Q: The target is the ascorbate-specific PTS system EIIA component from Micrococcales, and the binder is a nanobody, numbered sequentially along its chain.

Target: MVRLSDLISVPAIRLEVDAEDWRSAIQHTGALLADVGVAGPSYTQAMVDVVEEHGPYIVITPGFALAHARPDASVTATGLSFVRLAAPVRFGHASNDPVTIVMALTAQDPGAHQQALASLAQVLVSRPLHSVRTFCESSVSI

Starting design: QVQLVESGGGLVQAEGSLRLSCLVSGDYAGFFEMGWYRQAPGKQREFVARINFLGSTDYADSVRGRFTISKDNSKKTLYLQMGSLQPEDTAVYYCRLLSFGDYWGQGTQVTVSS

Predicted structure:
């Protein structure tokens, strides 16, 4: 069984994050990827740019966004970050707003990206609210 | 490098059914979200249905209950099962993929006769 805690390291987690808007929320997730050394600031900007260009399709289920972009030279490894927002933020999604959880995904190549999505889908499809709640409770305990 | 090819369009009588397919090929970076859109003559392209990598679906109100979107990851194919078709469903139907970019197919014509 793949658990969310198997995919995200503690240094890539931040709870009770204040974000004024969806851009700030994504920027927080990107900063965590930079803190753990898997992607640089240009990747964070690319994640913002994708939403500017294509809209908030990254809000994949009620309350939950998964930011991602095409890797650039600053991406050195596959990584995930996790942000729980202190207050809900609207991304502009017709059905799934407002958002309280924002994750970011980076991967160096298409195969690694597909594999990361598959792993995340296994965790989230069966019990998405339970998985997120359990993960947050475990992270706070540490 | 990603190509989307729709098939399965054609002429069908009102109240009939049709199944559209969209084959994804090329340097495929993973399936984040796919969807169907349609454009009738003289109208703007409109959303029909979408499905994401979690299997979550959404439908336009005009087709909810009549159309079903599904996917087969092993065949890299997206489907639209269209039932209870009406003349107002006549349009060119387009497949869309959002994955590192925004990709569209060439479209397939669906014509519903009375």
């Amino acid at each position: 069984m793949v658990r969310l805690s198997d995919l995200i390291s503690v240094p890539a987690i931040r709870l009770e994050v204040d974000a004024e808007d969806w851009r700030s929320a994504i920027q927080h997730t990107g900063a965590l990827l930079a803190d753990v050394g898997v992607a640089g600031p240009s990747y964070t900007q690319a994640m913002v740019d994708v939403v500017e260009e294509h809209g908030p399709y990254i809000v994949i289920t009620p309350g939950f966004a998964l930011a991602h972009a095409r890797p650039d030279a600053s991406v050195t490894a596959t990584g995930l970050s996790f942000v729980r927002l202190a207050a809900p933020v609207r991304f502009g999604h017709a059905s799934n707003d407002p958002v309280t959880i924002v994750m970011a995904l980076t991967a160096q190549d298409p195969g690694a990206h597909q594999q990361a999505l598959a792993s995340l889908a296994q965790v989230l499809v069966s019990r998405p609210l339970h998985s997120v709640r359990t993960f947050c409770e475990s992270s706070v305990s540490i | 490098q990603v190509q989307l090819v729709e098939s399965g369009g054609g002429l069908v009588q009102a109240e009939g059914s049709l199944r559209l397919s969209c084959l994804v090929s090329g340097d495929y970076a993973g399936f984040f979200e796919m969807g169907w859109y349609r454009q009738a003559p003289g109208k703007q392209r409109e959303f029909v249905a979408r499905i994401n990598f979690l299997g979550s679906t959404d439908y336009a109100d005009s087709v909810r209950g009549r159309f079903t979107i599904s996917k087969d990851n092993s065949k890299k194919t997206l489907y639209l099962q269209m039932g209870s078709l009406q003349p107002e469903d006549t349009a060119v139907y387009y497949c869309r993929l959002l994955s590192f970019g925004d990709y569209w197919g060439q479209g397939t014509q669906v014509t519903v006769s009375s």

How does this design sit?

A: Binder Phe32 in CDR1 and Phe53 and Leu54 in CDR2 cover a largely hydrophobic patch around target Ile60. CDR3 lies against target His54, Tyr57 and the loop from His68 to Pro71. All structures and binding outcomes here are computed, and none has been measured. Each variant is compared with the parent, the best design so far.

Q: Binder Phe53 rests on target Ile60, Leu66, Leu117 and Ala121. Does p.Phe53Lys reduce affinity?

A: Yes, predicted affinity falls sharply. No reliable pose emerges, probably because this nonpolar patch cannot accommodate a charge.

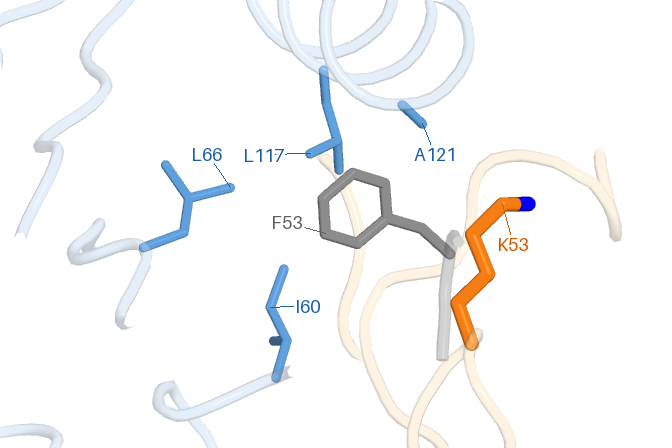
The p.Phe53Lys edit, old side chain gray and new orange, with target Ile60, Leu66, Leu117 and Ala121 in blue. Here and below, any dashes link polar atoms that lie close in one sampled model; only those that persist from model to model count as bonds in the text.

Q: Binder Phe32 touches target Tyr57, Ile58, Ile60, Leu66, His68 and Leu117, while binder Phe100 meets target His68 through Pro71 and His113. Does p.Phe32Ser+p.Phe100His outperform the parent?

A: It is predicted to underperform badly. Ser32 makes no lasting contact, while His100 stays on the loop and hydrogen-bonds to target His68. Lost hydrophobic burial may be responsible, but the edits cannot be separated.

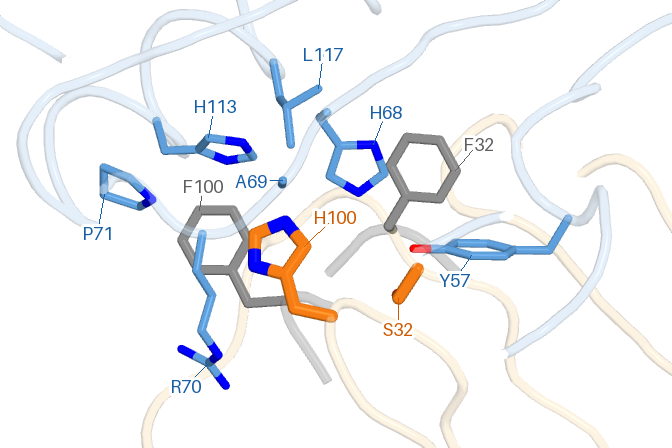
The p.Phe32Ser+p.Phe100His edits with target Tyr57, His68, Arg70 and Leu117.

Q: Would p.Phe32Ile, replacing that same well-surrounded ring, strengthen, weaken or preserve binding?

A: Preserve it, by this estimate, so the parent stays. Ile32 reaches only target Ile60 and His68, but binder Asp27 gains a salt bridge to target Arg70, and CDR3 gains backbone hydrogen bonds. These may offset the lost packing.

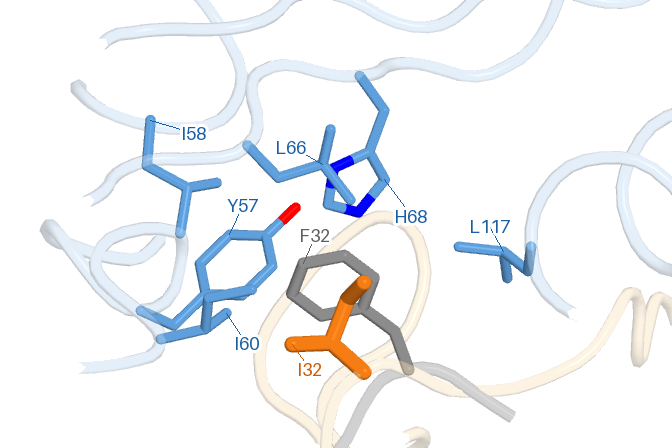
The p.Phe32Ile edit with target Tyr57, Ile60, Leu66 and His68.

Q: Binder Leu54 lies against target Ile60, Ala121 and Leu124. With p.Leu54Phe, is the complex more or less stable?

A: Much less stable, as modelled. The ring meets target Ile60, Leu124 and Val125, but binder Asn52 and Phe100 lose their hydrogen bonds to the target. Its bulk may displace the binder.

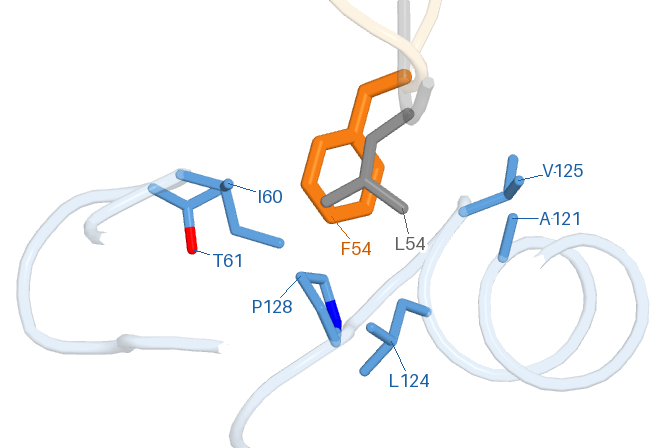
The p.Leu54Phe edit with target Ile60, Ala121, Leu124 and Val125.

Q: Suppose p.Phe53Trp enlarges the ring sitting on target Ile60, Leu66, Leu117 and Ala121. Is that an upgrade?

A: No, a predicted downgrade. Trp53 adds target Leu120 and Leu124 but leaves Leu66, and binder Asn52 loses its hydrogen bond to the target's Ile60 backbone. The larger ring probably fits less well.

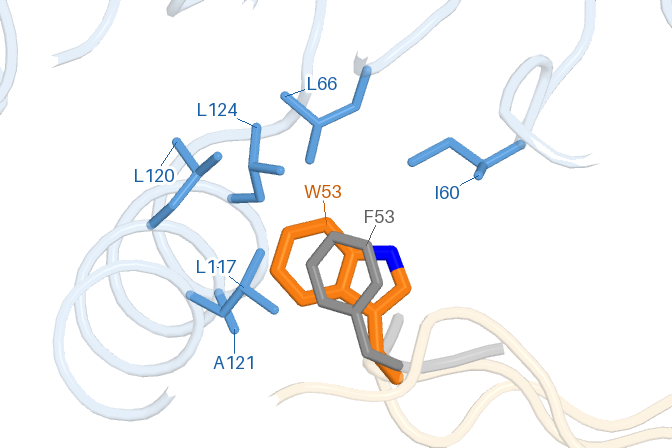
The p.Phe53Trp edit with target Ile60, Leu66, Leu120 and Leu124.

Q: Binder Leu98 contacts target His54 and Tyr57. Does p.Leu98Lys give the target a stronger partner?

A: No, an equivalent one is predicted, and it is not kept. Lys98 retains the contact with target Tyr57, perhaps because its flexible hydrocarbon stem can stand in for leucine.

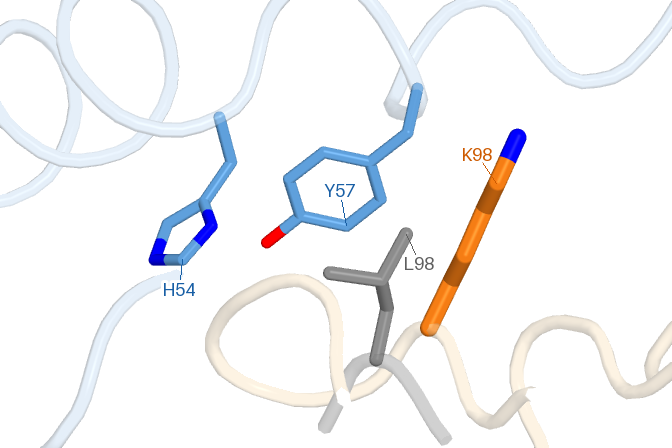
The p.Leu98Lys edit with target His54 and Tyr57.

Q: Does p.Leu54His, replacing the binder leucine beside target Ile60, Ala121 and Leu124, reduce affinity?

A: Yes, computed affinity drops steeply, and the pose is too uncertain to read contacts from. A polar ring presumably suits these aliphatic neighbours poorly.

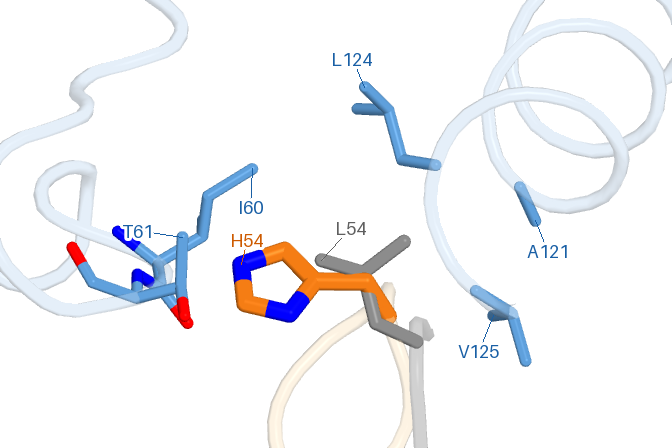
The p.Leu54His variant laid onto the parent's pose, with target Ile60, Ala121 and Leu124.

Q: Binder Gly30 only grazes target Gln114. Is it fair to say p.Gly30Asn outperforms the parent?

A: No, predicted performance is on par, so glycine stays. Asn30 lies against target His113 and hydrogen-bonds to it, but binder Ala29 loses its backbone bond to that residue, suggesting an even trade.

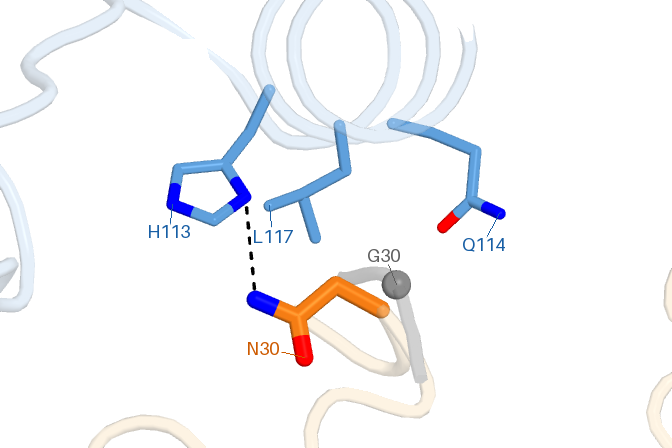
The p.Gly30Asn edit with target His113, Gln114 and Leu117.

Q: What is your estimate for p.Leu98Tyr, where the binder's leucine meets target His54 and Tyr57?

A: It weakens predicted binding. Tyr98 keeps only target Tyr57, just as lysine does, so the contacts do not explain the difference.

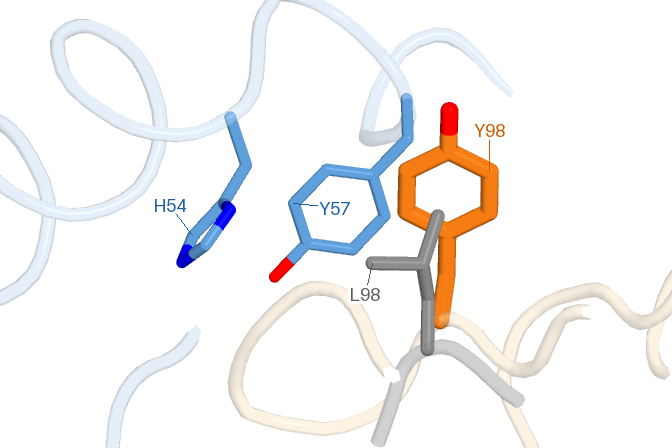
The p.Leu98Tyr edit with target His54 and Tyr57.

Q: If p.Gly30Lys replaces the glycine brushing target Gln114, is the complex more or less stable?

A: Less stable, by prediction. Lys30 still hardly reaches target Gln114, while binder Ala29 and Tyr103 lose hydrogen bonds to target His113 and Arg70, respectively. Unlike asparagine, lysine seems to offer nothing in return.

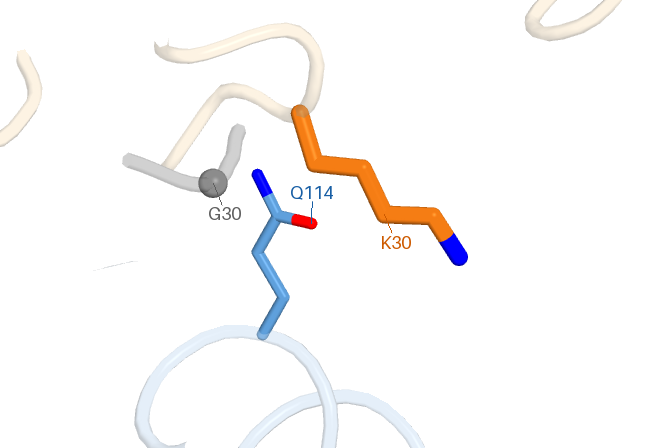
The p.Gly30Lys edit with target Gln114.

Q: Binder Leu54 touches target Ile60, Ala121 and Leu124, and binder Ser56 skims that same Ile60. Would p.Leu54Ile+p.Ser56Arg be an upgrade?

A: Yes, a predicted upgrade, and this becomes the parent. Ile54 keeps leucine's contacts, while Arg56 lies along target Thr61 and Pro62 and hydrogen-bonds to the threonine. The wider footprint may help, though neither edit can be credited alone.

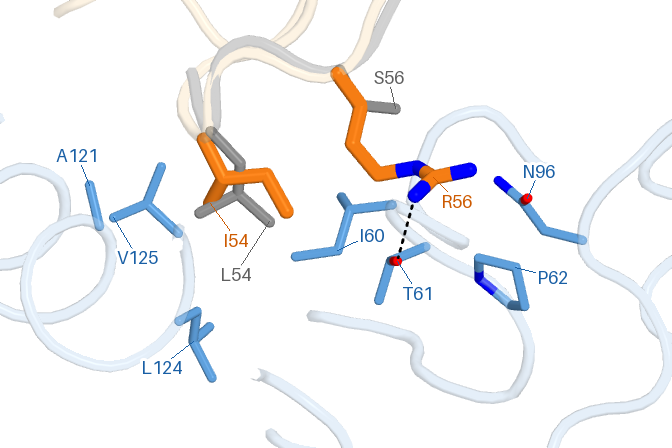
The p.Leu54Ile+p.Ser56Arg edits with target Ile60, Thr61, Pro62 and Leu124.

Q: Binder Ala29 touches target Pro110, and its backbone hydrogen-bonds to target His113. Does p.Ala29Gln make a stronger partner?

A: No, an equivalent one as modelled, so the parent stands. Gln29 keeps the backbone bond but loses target Pro110, suggesting that this side-chain contact matters little.

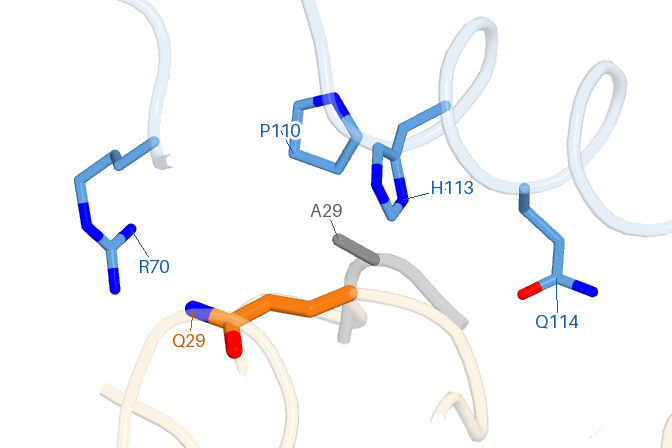
The p.Ala29Gln edit with target Pro110, His113 and Gln114.

Q: Binder Phe100 covers target His68 through Pro71 and His113. Does p.Phe100Leu reduce affinity?

A: No, predicted affinity increases, and the edit is carried forward. Leu100 contacts target Ala69, Arg70 and His113, with a backbone hydrogen bond to Arg70. Binder Ala29 gains a backbone-to-backbone bond with target Gln114, and binder Ile54 reaches target Thr61. The smaller side chain may let the loops settle better.

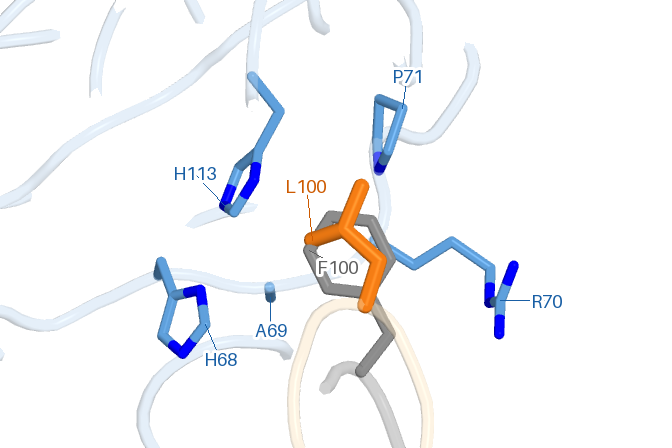
The p.Phe100Leu edit with target His68, Ala69, Arg70 and His113.

Q: Binder Arg56 rests on target Thr61 and Pro62, and binder Gly101 scarcely meets target Arg70. Does p.Arg56Val+p.Gly101Glu outperform the parent?

A: It is predicted to underperform. Glu101 forms a salt bridge with target Arg70, but Val56 makes only glancing contact, and binder Ala29 loses its bond to target Gln114. The bridge apparently cannot cover the losses, though either edit could be at fault.

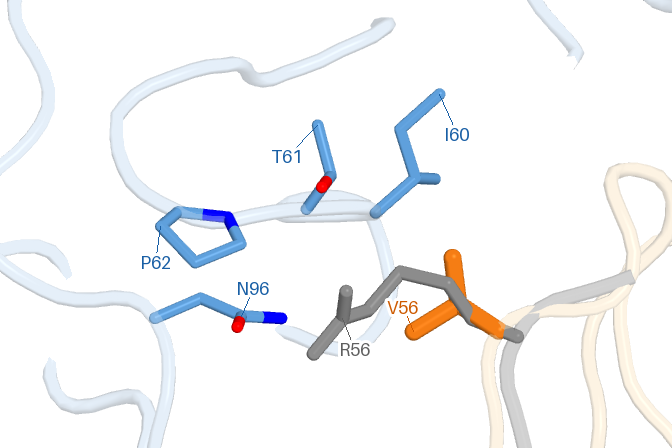
The p.Arg56Val edit with target Ile60, Thr61, Pro62 and Asn96.

Q: Does p.Phe53Ala, removing the ring that meets target Ile60, Leu66, Leu117 and Ala121, strengthen, weaken or preserve binding?

A: It weakens it greatly, by this estimate. Ala53 just brushes target Leu117 and Ala121, probably leaving the hydrophobic patch unfilled.

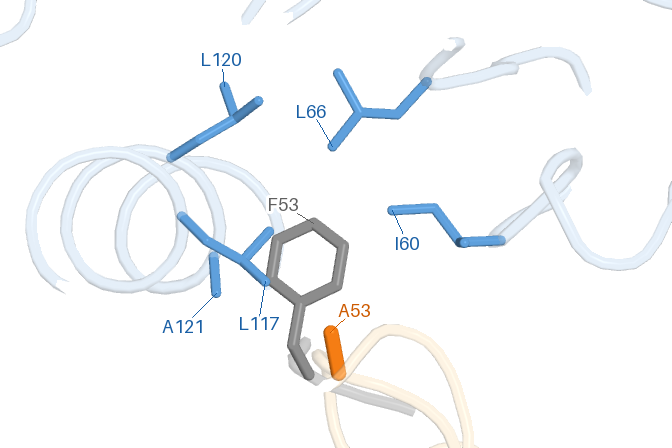
The p.Phe53Ala edit with target Ile60, Leu66, Leu117 and Ala121.

Q: Binder Phe53 occupies that patch, while binder Ser99 lightly touches target Tyr57, His68 and His113. Is the complex more or less stable with p.Phe53His+p.Ser99Thr?

A: Far less stable, as computed, with no dependable pose. A polar ring on the nonpolar patch is a plausible cause, but the threonine's effect is not isolated.

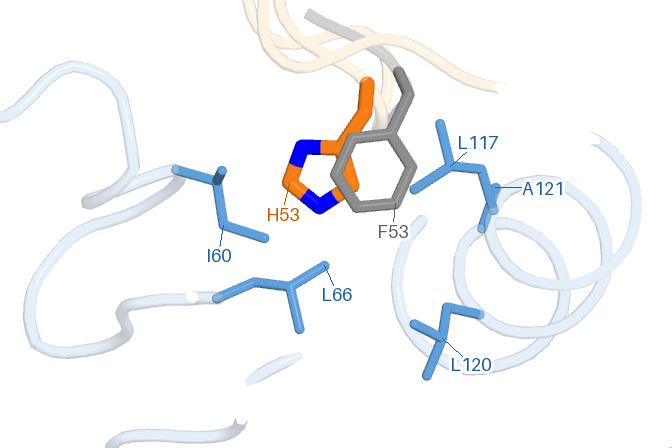
The p.Phe53His edit, with the variant laid onto the parent's pose, beside target Ile60, Leu66 and Leu117.

Q: Binder Ala29 now touches target Pro110 and His113, with backbone hydrogen bonds to target His113 and Gln114. Would p.Ala29Gly be an upgrade?

A: Yes, a predicted upgrade, and it becomes the parent. Gly29 keeps both bonds, while binder Leu100 trades target Ala69 for Pro110. Removing the methyl may give the backbone more freedom to fit against the target's helix.

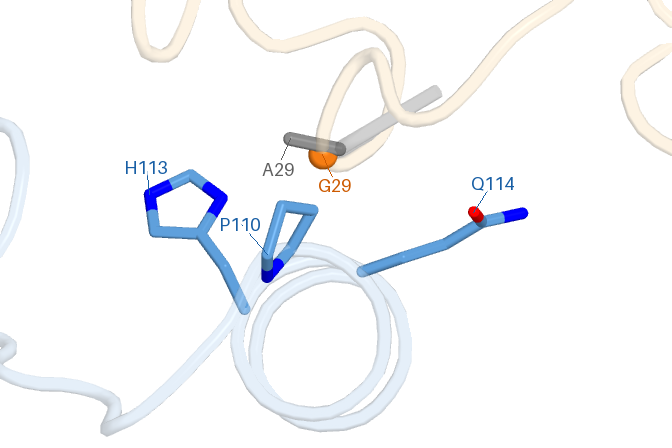
The p.Ala29Gly edit with target Pro110, His113 and Gln114.

Q: Which design is best overall?

A: The one carrying p.Ala29Gly+p.Leu54Ile+p.Ser56Arg+p.Phe100Leu. It is predicted to bind far better than the start, with a confidently modelled interface.

Final design: QVQLVESGGGLVQAEGSLRLSCLVSGDYGGFFEMGWYRQAPGKQREFVARINFIGRTDYADSVRGRFTISKDNSKKTLYLQMGSLQPEDTAVYYCRLLSLGDYWGQGTQVTVSS

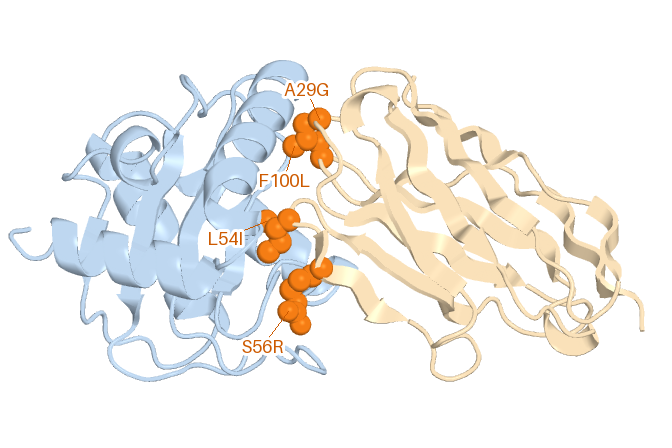
The final complex, target pale blue and binder pale orange, with side chains that differ from the start as orange spheres.

Q: What does this target want from a binder?

A: The predictions favor well-fitted hydrophobic side chains over target Ile60, Leu66, Leu117 and Ala121. Binder position 53 prefers phenylalanine to larger, smaller or charged replacements. Position 32 accepts phenylalanine or isoleucine, and position 54 suits leucine or isoleucine.

Around that core, they favor binder Leu100 near target Arg70 and His113, and binder Gly29, whose backbone bonds to target His113 and Gln114. Binder Arg56 extends the interface to target Thr61 and Pro62, though its separate contribution is unknown. Leucine or lysine serves at binder position 98, beside target Tyr57.

In the binder, the predictions argue against rings at 54, tyrosine at 98, lysine at 30 and polar replacements in the hydrophobic core. An added contact or salt bridge needs weighing against what the rest of the interface loses.